# Mutating a minibinder against a DUF1569 domain protein

The target was a DUF1569 domain-containing protein from Planctomycetota: MPVNTKTCLRRKIEYTSLDELVADAERLVAADAPTTGNWSKGQILDHVASVMEMTIDGFPMNVNWFVRFISRNVMFERFLKNGMPSGFKPSKSVAQKIMPKETDVLPALAHLRTAVERLKQLDHHVDHAFFGDLTADQARAINRRHAELHMSFIAES

The starting design was a 65-residue minibinder: DDDDDEEEDNLEFLAQILLWMIEDGVDDDDDAAAIALIERLYESNPEFRRILEKNLSDDDDDDDI

Folding the sequences together gives this model.
């Protein structure tokens, strides 16, 4: 039965570093913590890792200038300050490109570790598909907020 | 086909953004300007009207980006 991710109960998380994210993921995997949303732990971890890599390498979609303008000027700073909202749903085409496949937890955790190390070492500006030109610190910050959203669907044991 | 998917993808993003802005609140000049531009698109683009109206009625059981 699908869960309504806009209204379901989930953790409140604020990571102050990407290392805190990895530590939280390792703890929850070791505890075999359950999920409360529609994705498995493997899917959550792999998706968070993949979006970090897309932030660095490019997203597999074209976002027009109008969406990018509004995303950058209206959404970006609020997401950084207040966190990312649940319930943003993709079109079917976008879902096929960015939604995670079934992924075993241990490979997904390894992928997350690798993606975090790449993002920590980022030393140049990136062109984010939605938010435009970001400094390395902005790229790290928005990915922390994105991780908080998805990790919130893994319950504490 | 792929070109139609890209246009629809972008209109879907705008619909989600508009719905989010309504829930989050409109509280400065940038918000008001963005909403005015989106309203002009709503008035001029039948596909956007369809997508937005669909999203207003399909509000449950969604995955997150």
């Amino acid at each position: 039965m699908p869960v309504n991710t806009k209204t379901c109960l989930r953790r409140k998380i604020e990571y102050t570093s990407l290392d805190e994210l990895v530590a939280d993921a390792e703890r929850l995997v070791a505890a075999d913590a359950p999920t409360t949303g529609n994705w498995s732990k493997g899917q959550i971890l792999d998706h968070v890792a993949s979006v970090m890599e897309m932030t660095i390498d490019g997203f597999p979609m074209n976002v027009n200038w109008f969406v990018r303008f509004i995303s950058r000027n209206v959404m970006f700073e609020r997401f950084l300050k207040n966190g990312m909202p649940s319930g943003f749903k993709p079109s079917k085409s976008v879902a096929q490109k960015i939604m995670p496949k079934e992924t075993d937890v241990l490979p997904a955790l390894a992928h997350l570790r690798t993606a975090v190390e790449r993002l920590k070492q980022l030393d140049h500006h990136v062109d984010h598909a939605f938010f435009g030109d970001l400094t390395a610190d902005q790229a790290r910050a928005i990915n922390r907020r994105h991780a908080e959203l998805h990790m919130s669907f893994i319950a504490e044991s | 086909d792929d070109d139609d998917d890209e246009e629809e993808d972008n209109l879907e993003f705008l619909a989600q953004i508009l719905l989010w802005m309504i829930e989050d609140g409109v509280d400065d000049d940038d918000d008001a300007a963005a909403i005015a531009l989106i309203e002009r698109l709503y008035e001029s683009n039948p596909e956007f009207r369809r997508i937005l109206e669909k999203n207003l009625s399909d509000d449950d059981d969604d995955d997150d980006i």

The site included a greasy target surface formed by Phe66, Val67, Ile70, Val74, Met75 and Phe79, with Arg78 alongside. The binder's first helix lay across it, flanked by the second. Its acidic tail ran past the target's Thr5 and Phe88 to His47, His146 and His150.

All structures and outcomes here came from computation, not from experiment. Every mutation was in the binder, and each variant was compared with the baseline, the best design up to then.

## Variant 1

Swapping Trp20 to Leu and Ile65 to Leu left a weaker predicted binder. In the first helix, Trp20 had covered the target's Val74, Met75, Arg78, Phe79, Pro85 and Phe88, while the smaller leucine reached only Met75, Phe79 and Pro85. At the tail's tip, Leu65 lost the backbone hydrogen bonds to the target's histidines and Phe88. Either loss could have mattered, and the starting design stayed the baseline.

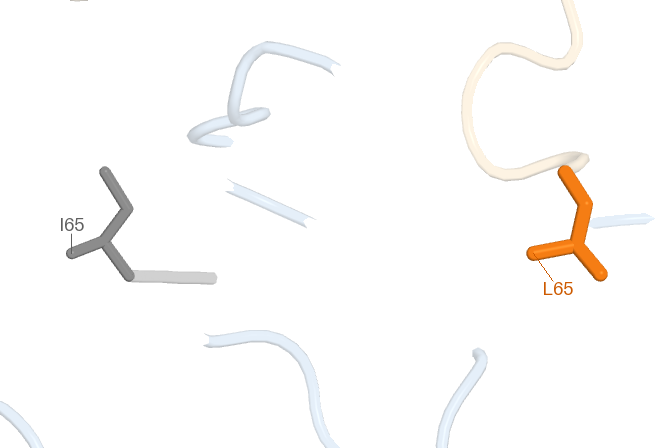
Ile65 to Leu, with the old binder laid onto the new pose: old side chains are gray, new ones orange and target residues blue, though none is close enough to appear here. These views use one predicted model apiece and draw its polar contacts as dashes; the discussion ignores those that don't recur across predictions.

## Variant 2

With Leu14 to Trp, Asp58 to Glu and Asp59 to His, predicted binding was much worse, and the binder could not be placed reliably. Leu14 had sat against the target's Phe66 and Val67, whereas the tail aspartates only grazed the target. A bulky indole may have crowded the first helix's binding face, though this was not tested alone.

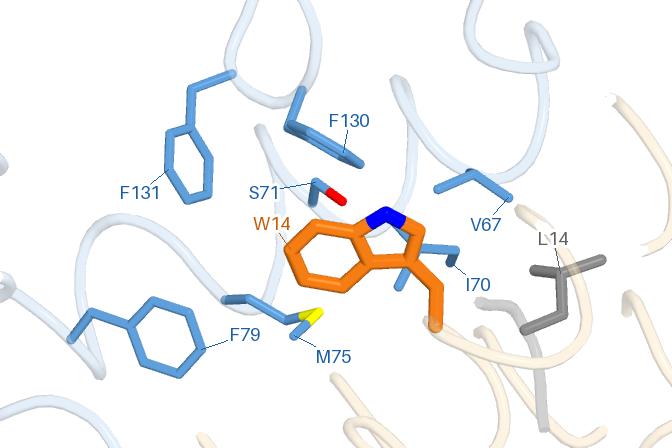
Leu14 to Trp, with target residues including Val67, Ile70, Met75 and Phe79.

## Variant 3

The Leu37 to Phe and Asp59 to Glu variant looked like a worse binder in the model. From the second helix, Phe37 met the target's Phe66 just as leucine had, so the ring found no new partner. Glu59 made no lasting contact. Elsewhere, the binder's Asp24 and Gly25 lost their bonds to the target's Arg78, perhaps reflecting a shift in seating.

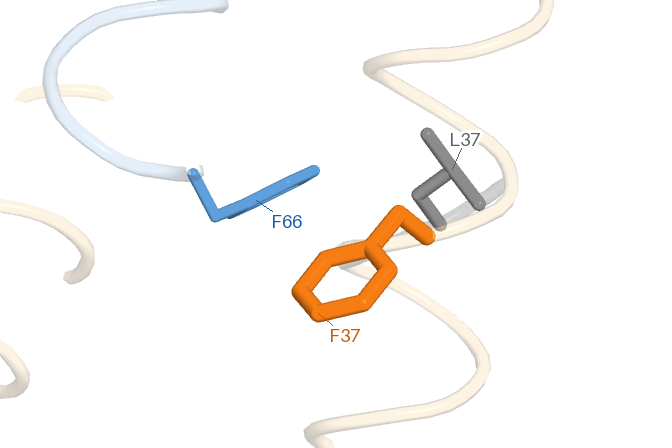
Leu37 to Phe, beside the target's Phe66.

## Variant 4

Following Trp20 to Phe, Asp28 to Thr and Ser57 to Ala, the complex was predicted to be far less stable, with no trustworthy pose. Asp28 had only brushed the target's Arg78, and Ser57 had no regular partner. That made Trp20 the likeliest cause: phenylalanine is aromatic too, but offers less surface to a broad patch.

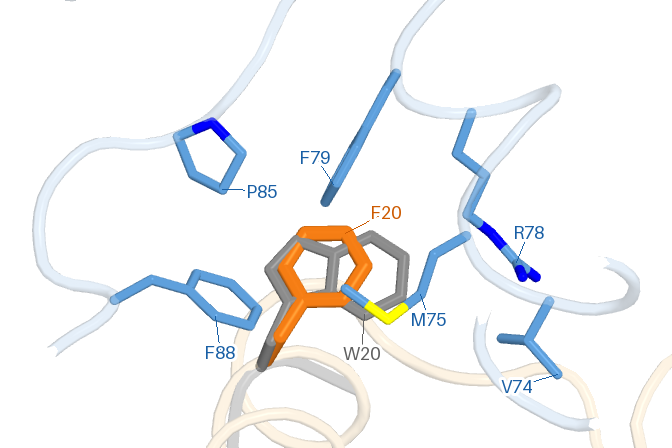
Trp20 to Phe, with the target's Val74, Met75, Arg78, Phe79, Pro85 and Phe88.

## Variant 5

Changing Glu6 to Asn and Gln16 to Met gave a much weaker predicted binder, whose placement was uncertain. Both sat in the first helix, where Glu6 had hydrogen-bonded to the target's Asn62, and Gln16 to the backbone of its Lys89. Asparagine has a shorter reach than glutamate, and methionine lacks glutamine's amide, so both bonds may have been forfeited.

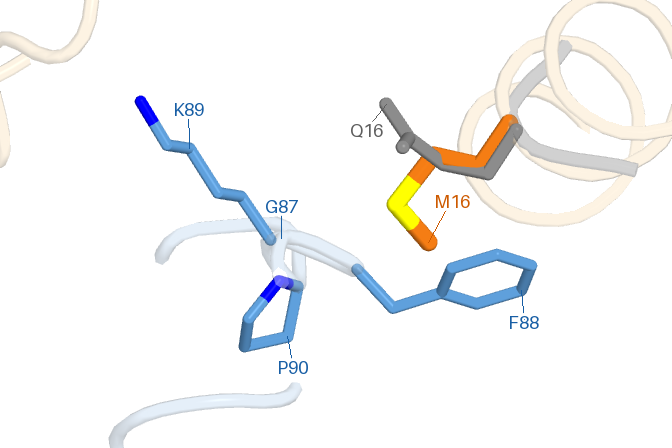
Gln16 to Met, next to the target's Gly87, Phe88, Lys89 and Pro90.

## Variant 6

Under Asp9 to Tyr and Ile17 to Lys, modelled binding was far worse, and no convincing pose emerged. Asp9 had hydrogen-bonded to the target's Ser91 and Ser93, a job suited to a compact carboxylate. Ile17 had rested on the target's Met75, where lysine would bring charge into greasy surroundings. Either mutation could have unseated the first helix.

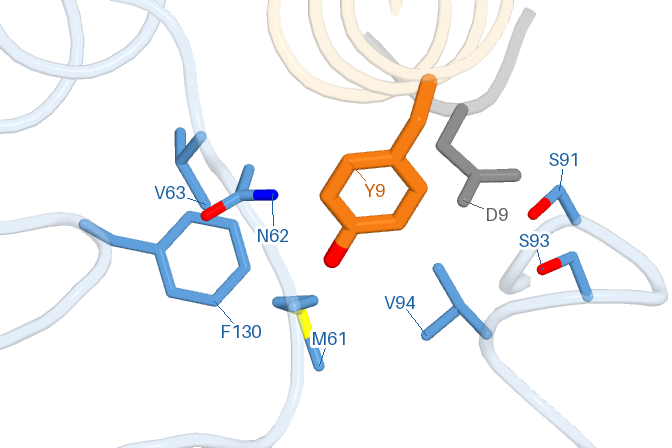
Asp9 to Tyr, laid onto the earlier design's pose, with target residues including Ser91, Ser93 and Val94.

## Variant 7

The Asp5 to Tyr and Ala34 to Arg variant looked like a much worse binder, with no dependable pose predicted. Asp5 had been peripheral, skimming the target's Ser93. Ala34, in the second helix, had nestled against the target's Ile70, and a long, charged arginine plausibly fitted poorly there.

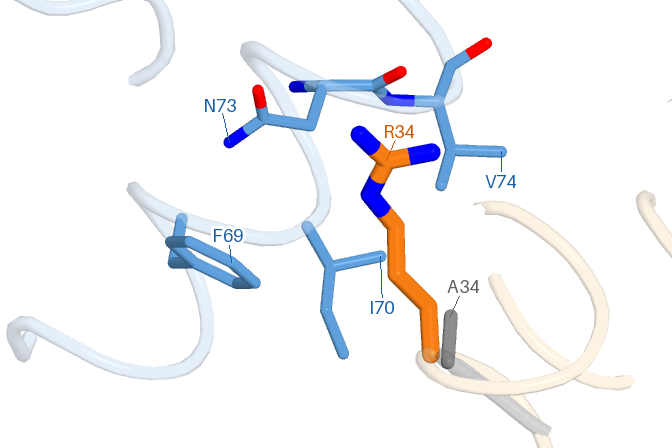
Ala34 to Arg, laid onto the earlier design's pose, with the target's Phe69, Ile70, Asn73 and Val74.

## Variant 8

Following Asp27 to Glu, Leu37 to Val and Asp62 to Val, the modelled complex was more stable. In the loop after the first helix, Glu27 kept the salt bridge to the target's Arg78 and also lay against that residue. Val37 still reached the target's Phe66.

In the tail, position 62 traded contacts with the target's Thr5 and Lys89 for a backbone hydrogen bond to its Asn38, while the binder's Ile65 gained side-chain contact with the target's Phe88. The tail may have settled better, but no mutation could be credited alone. All three entered the baseline.

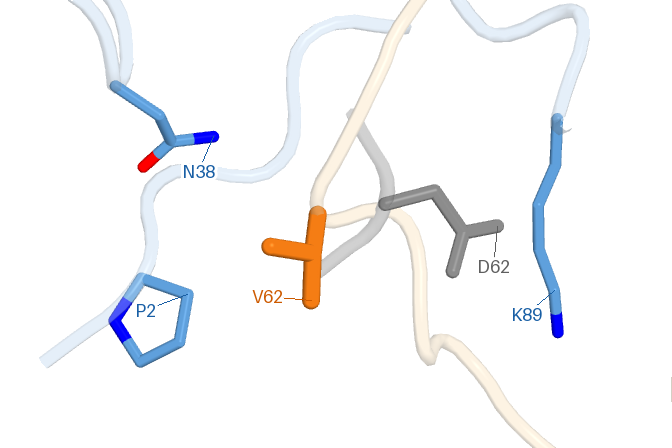
Asp62 to Val, with the target's Pro2, Asn38 and Lys89.

## Variant 9

Swapping Asn10 to Ser and Asp31 to Gln left a far weaker predicted binder that lacked a reliable pose. Asn10 had tied the first helix to the target's backbone at Asn62 and Asn64, a span that serine probably could not cover. In the second helix, neutral Gln31 could not reproduce Asp31's salt bridge to the target's Arg78.

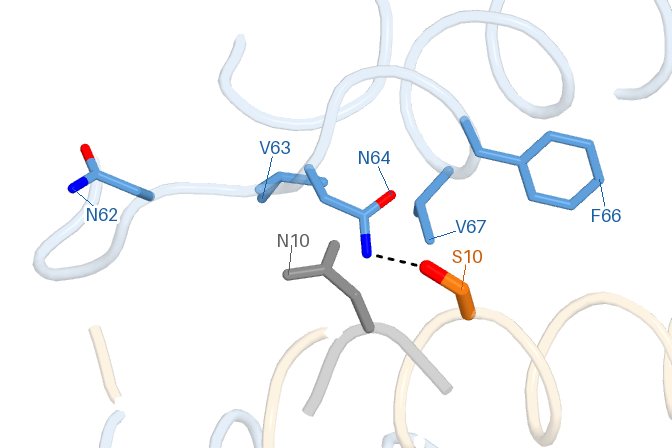
Asn10 to Ser, with target residues including Asn62, Val63 and Asn64.

## Variant 10

With Asp31 to Glu and Asp61 to Val, predicted binding was better. Asp61 had only skimmed the target, but Val61 formed backbone hydrogen bonds with the target's Asn4 and Thr5 and nestled against its Lys6, Gly87 and Lys89. Valine favors an extended backbone, which may have helped the tail pair up.

Glu31 lost the salt bridge to the target's Arg78, suggesting that the bridge was dispensable and that Asn10 mattered more in variant 9. Both mutations were carried forward.

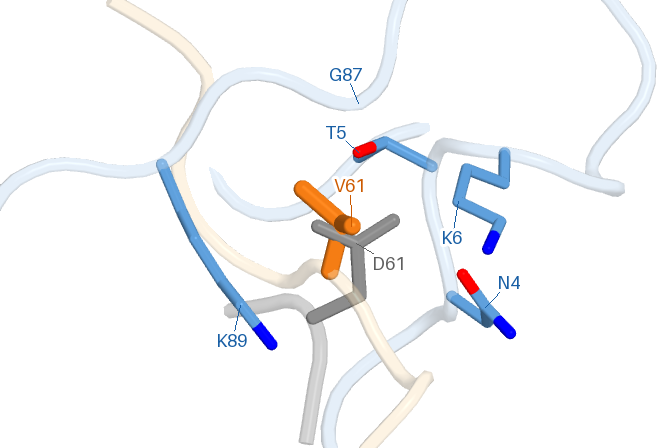
Asp61 to Val, with the target's Asn4, Thr5, Lys6, Gly87 and Lys89.

## Variant 11

The Trp20 to Met and Leu41 to Phe variant looked like a far worse binder in the prediction. Met20 kept the target's Met75 and Phe79 and picked up Pro85, but let go of Val74, Arg78 and Phe88. A flexible chain seemed a poor substitute for the flat indole. Position 41 had no lasting target contact before or after, so any effect there was probably indirect.

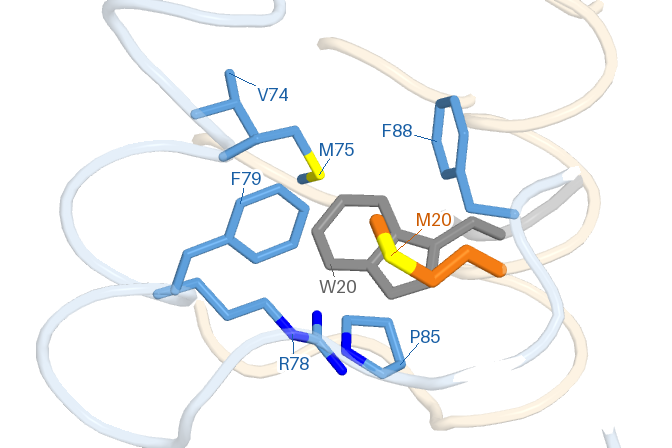
Trp20 to Met, with the target's Val74, Met75, Arg78, Phe79, Pro85 and Phe88.

## Variant 12

Following Asp5 to Glu, Trp20 to Met and Asp30 to Ser, the complex was predicted to be less stable. Glu5 and Ser30 only grazed the target. Met20 held the target's Phe88 this time but again missed Val74 and Arg78, as Leu20 had. The recurring gap suggested that tryptophan's breadth mattered.

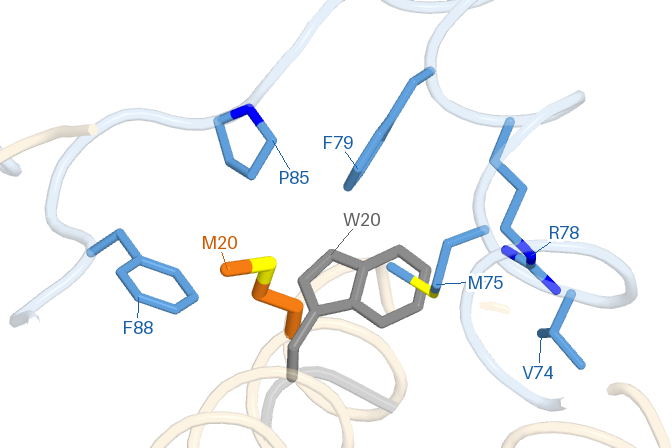
Trp20 to Met, among target residues including Met75, Phe79, Pro85 and Phe88.

## Variant 13

Changing Ala34 to Ser, Val37 to Leu and Ile65 to Leu gave a much weaker predicted binder. Ser34 brought a hydroxyl near the target's nonpolar Ile70 and Val74, while Leu37 made fuller contact with its Phe66. Unlike in variant 1, Leu65 kept its backbone hydrogen bonds, but it lost side-chain contact with the target's Phe88 and Lys89. Isoleucine's shape may have fitted better, though these modest changes did not explain so large a drop.

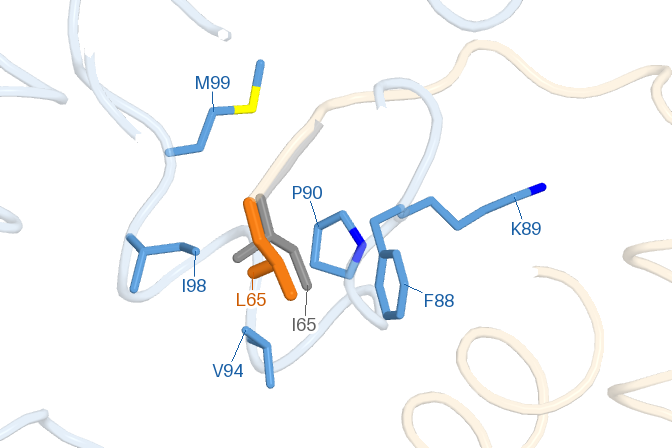
Ile65 to Leu, with target residues including Phe88, Lys89 and Pro90.

## Variant 14

Under Asp59 to Gln, Val62 to Tyr and Ile65 to Asp, all in the tail, modelled binding was worse. Gln59 found no regular partner. Tyr62 lay on the target's Pro2 and Asn4 but lost the backbone bond to Asn38. Asp65 gave up the bonds to the target's histidines and Phe88, suggesting that a nonpolar side chain had helped seat the terminal backbone.

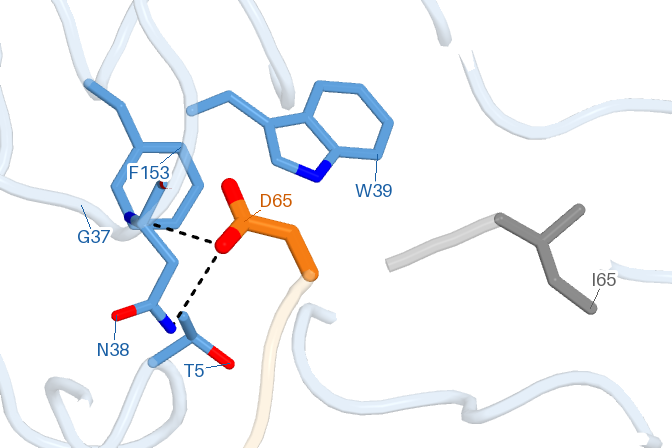
Ile65 to Asp, with the old binder laid onto the new pose and target residues including Thr5, Asn38, Trp39 and Phe153.

## Variant 15

The Glu6 to Leu, Asn10 to Tyr and Ile17 to Val variant looked like a much worse binder in the model. Leu6 lost touch with the target's Asn62. Tyr10 leaned on the target's Asn64 without asparagine's hydrogen bonds, and the binder's Asp9 lost its bonds to the target's Ser91 and Ser93. Val17 kept the target's Ile70 and Met75 and added Phe88, so the lost polar anchors seemed the likelier cause.

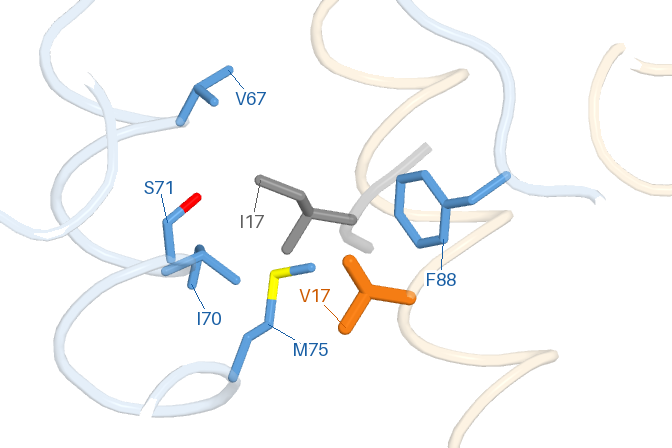
Ile17 to Val, with target residues including Ile70, Met75 and Phe88.

## Variant 16

Following Leu19 to Thr, Asp24 to Asn and Asp63 to Ala, the predicted complex was far less stable. In the tail, Ala63 still touched the target's Met99 but lost Pro90 and aspartate's hydrogen bond to Trp39. Asn24 gained a backbone bond to the target's Arg78. Position 19 stayed off the interface, although threonine may have weakened the first helix. The causes could not be separated.

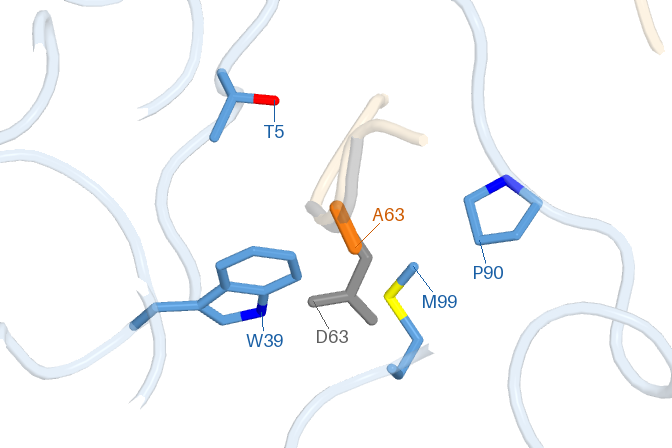
Asp63 to Ala, with the target's Thr5, Trp39, Pro90 and Met99.

## What the predictions favored

The best design was variant 10, carrying Asp27 to Glu, Asp31 to Glu, Leu37 to Val, Asp61 to Val and Asp62 to Val. Its interface was modelled with confidence, and its predicted binding was far better than the starting design's.

Its sequence was: DDDDDEEEDNLEFLAQILLWMIEDGVEDDDEAAAIAVIERLYESNPEFRRILEKNLSDDDVVDDI

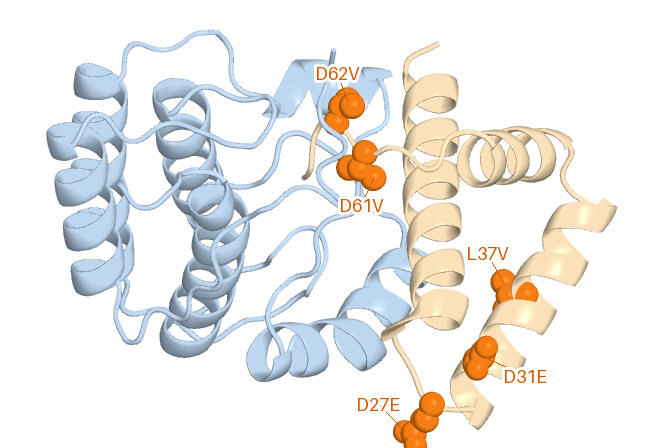
The whole final complex, with the target pale blue, the binder pale orange and side chains that differ from the start as orange spheres.

Mutations always came in groups, so each preference was an inference. The predictions favored a first helix that covered the target's greasy surface with Phe13, Leu14, Ile17, Met21 and especially a broad Trp20. Around these, they favored polar side chains sized for their partners: Asp9 for the target's Ser91 and Ser93, Asn10 for its backbone at Asn62 and Asn64, and Gln16 for its backbone at Lys89. Salt bridges to the target's Arg78 were absent from the final model.

In the binder's tail, the favored pattern was compact valines at 61 and 62, a hydrogen-bonding Asp63 for the target's Trp39, and a nonpolar Ile65 presenting its backbone to the target's histidines. The changes to avoid, as modelled, were shrinking the binder's Trp20, replacing its polar anchors or Ile65, adding bulk at 14 or 37, and putting charged or polar groups at 17 or 34.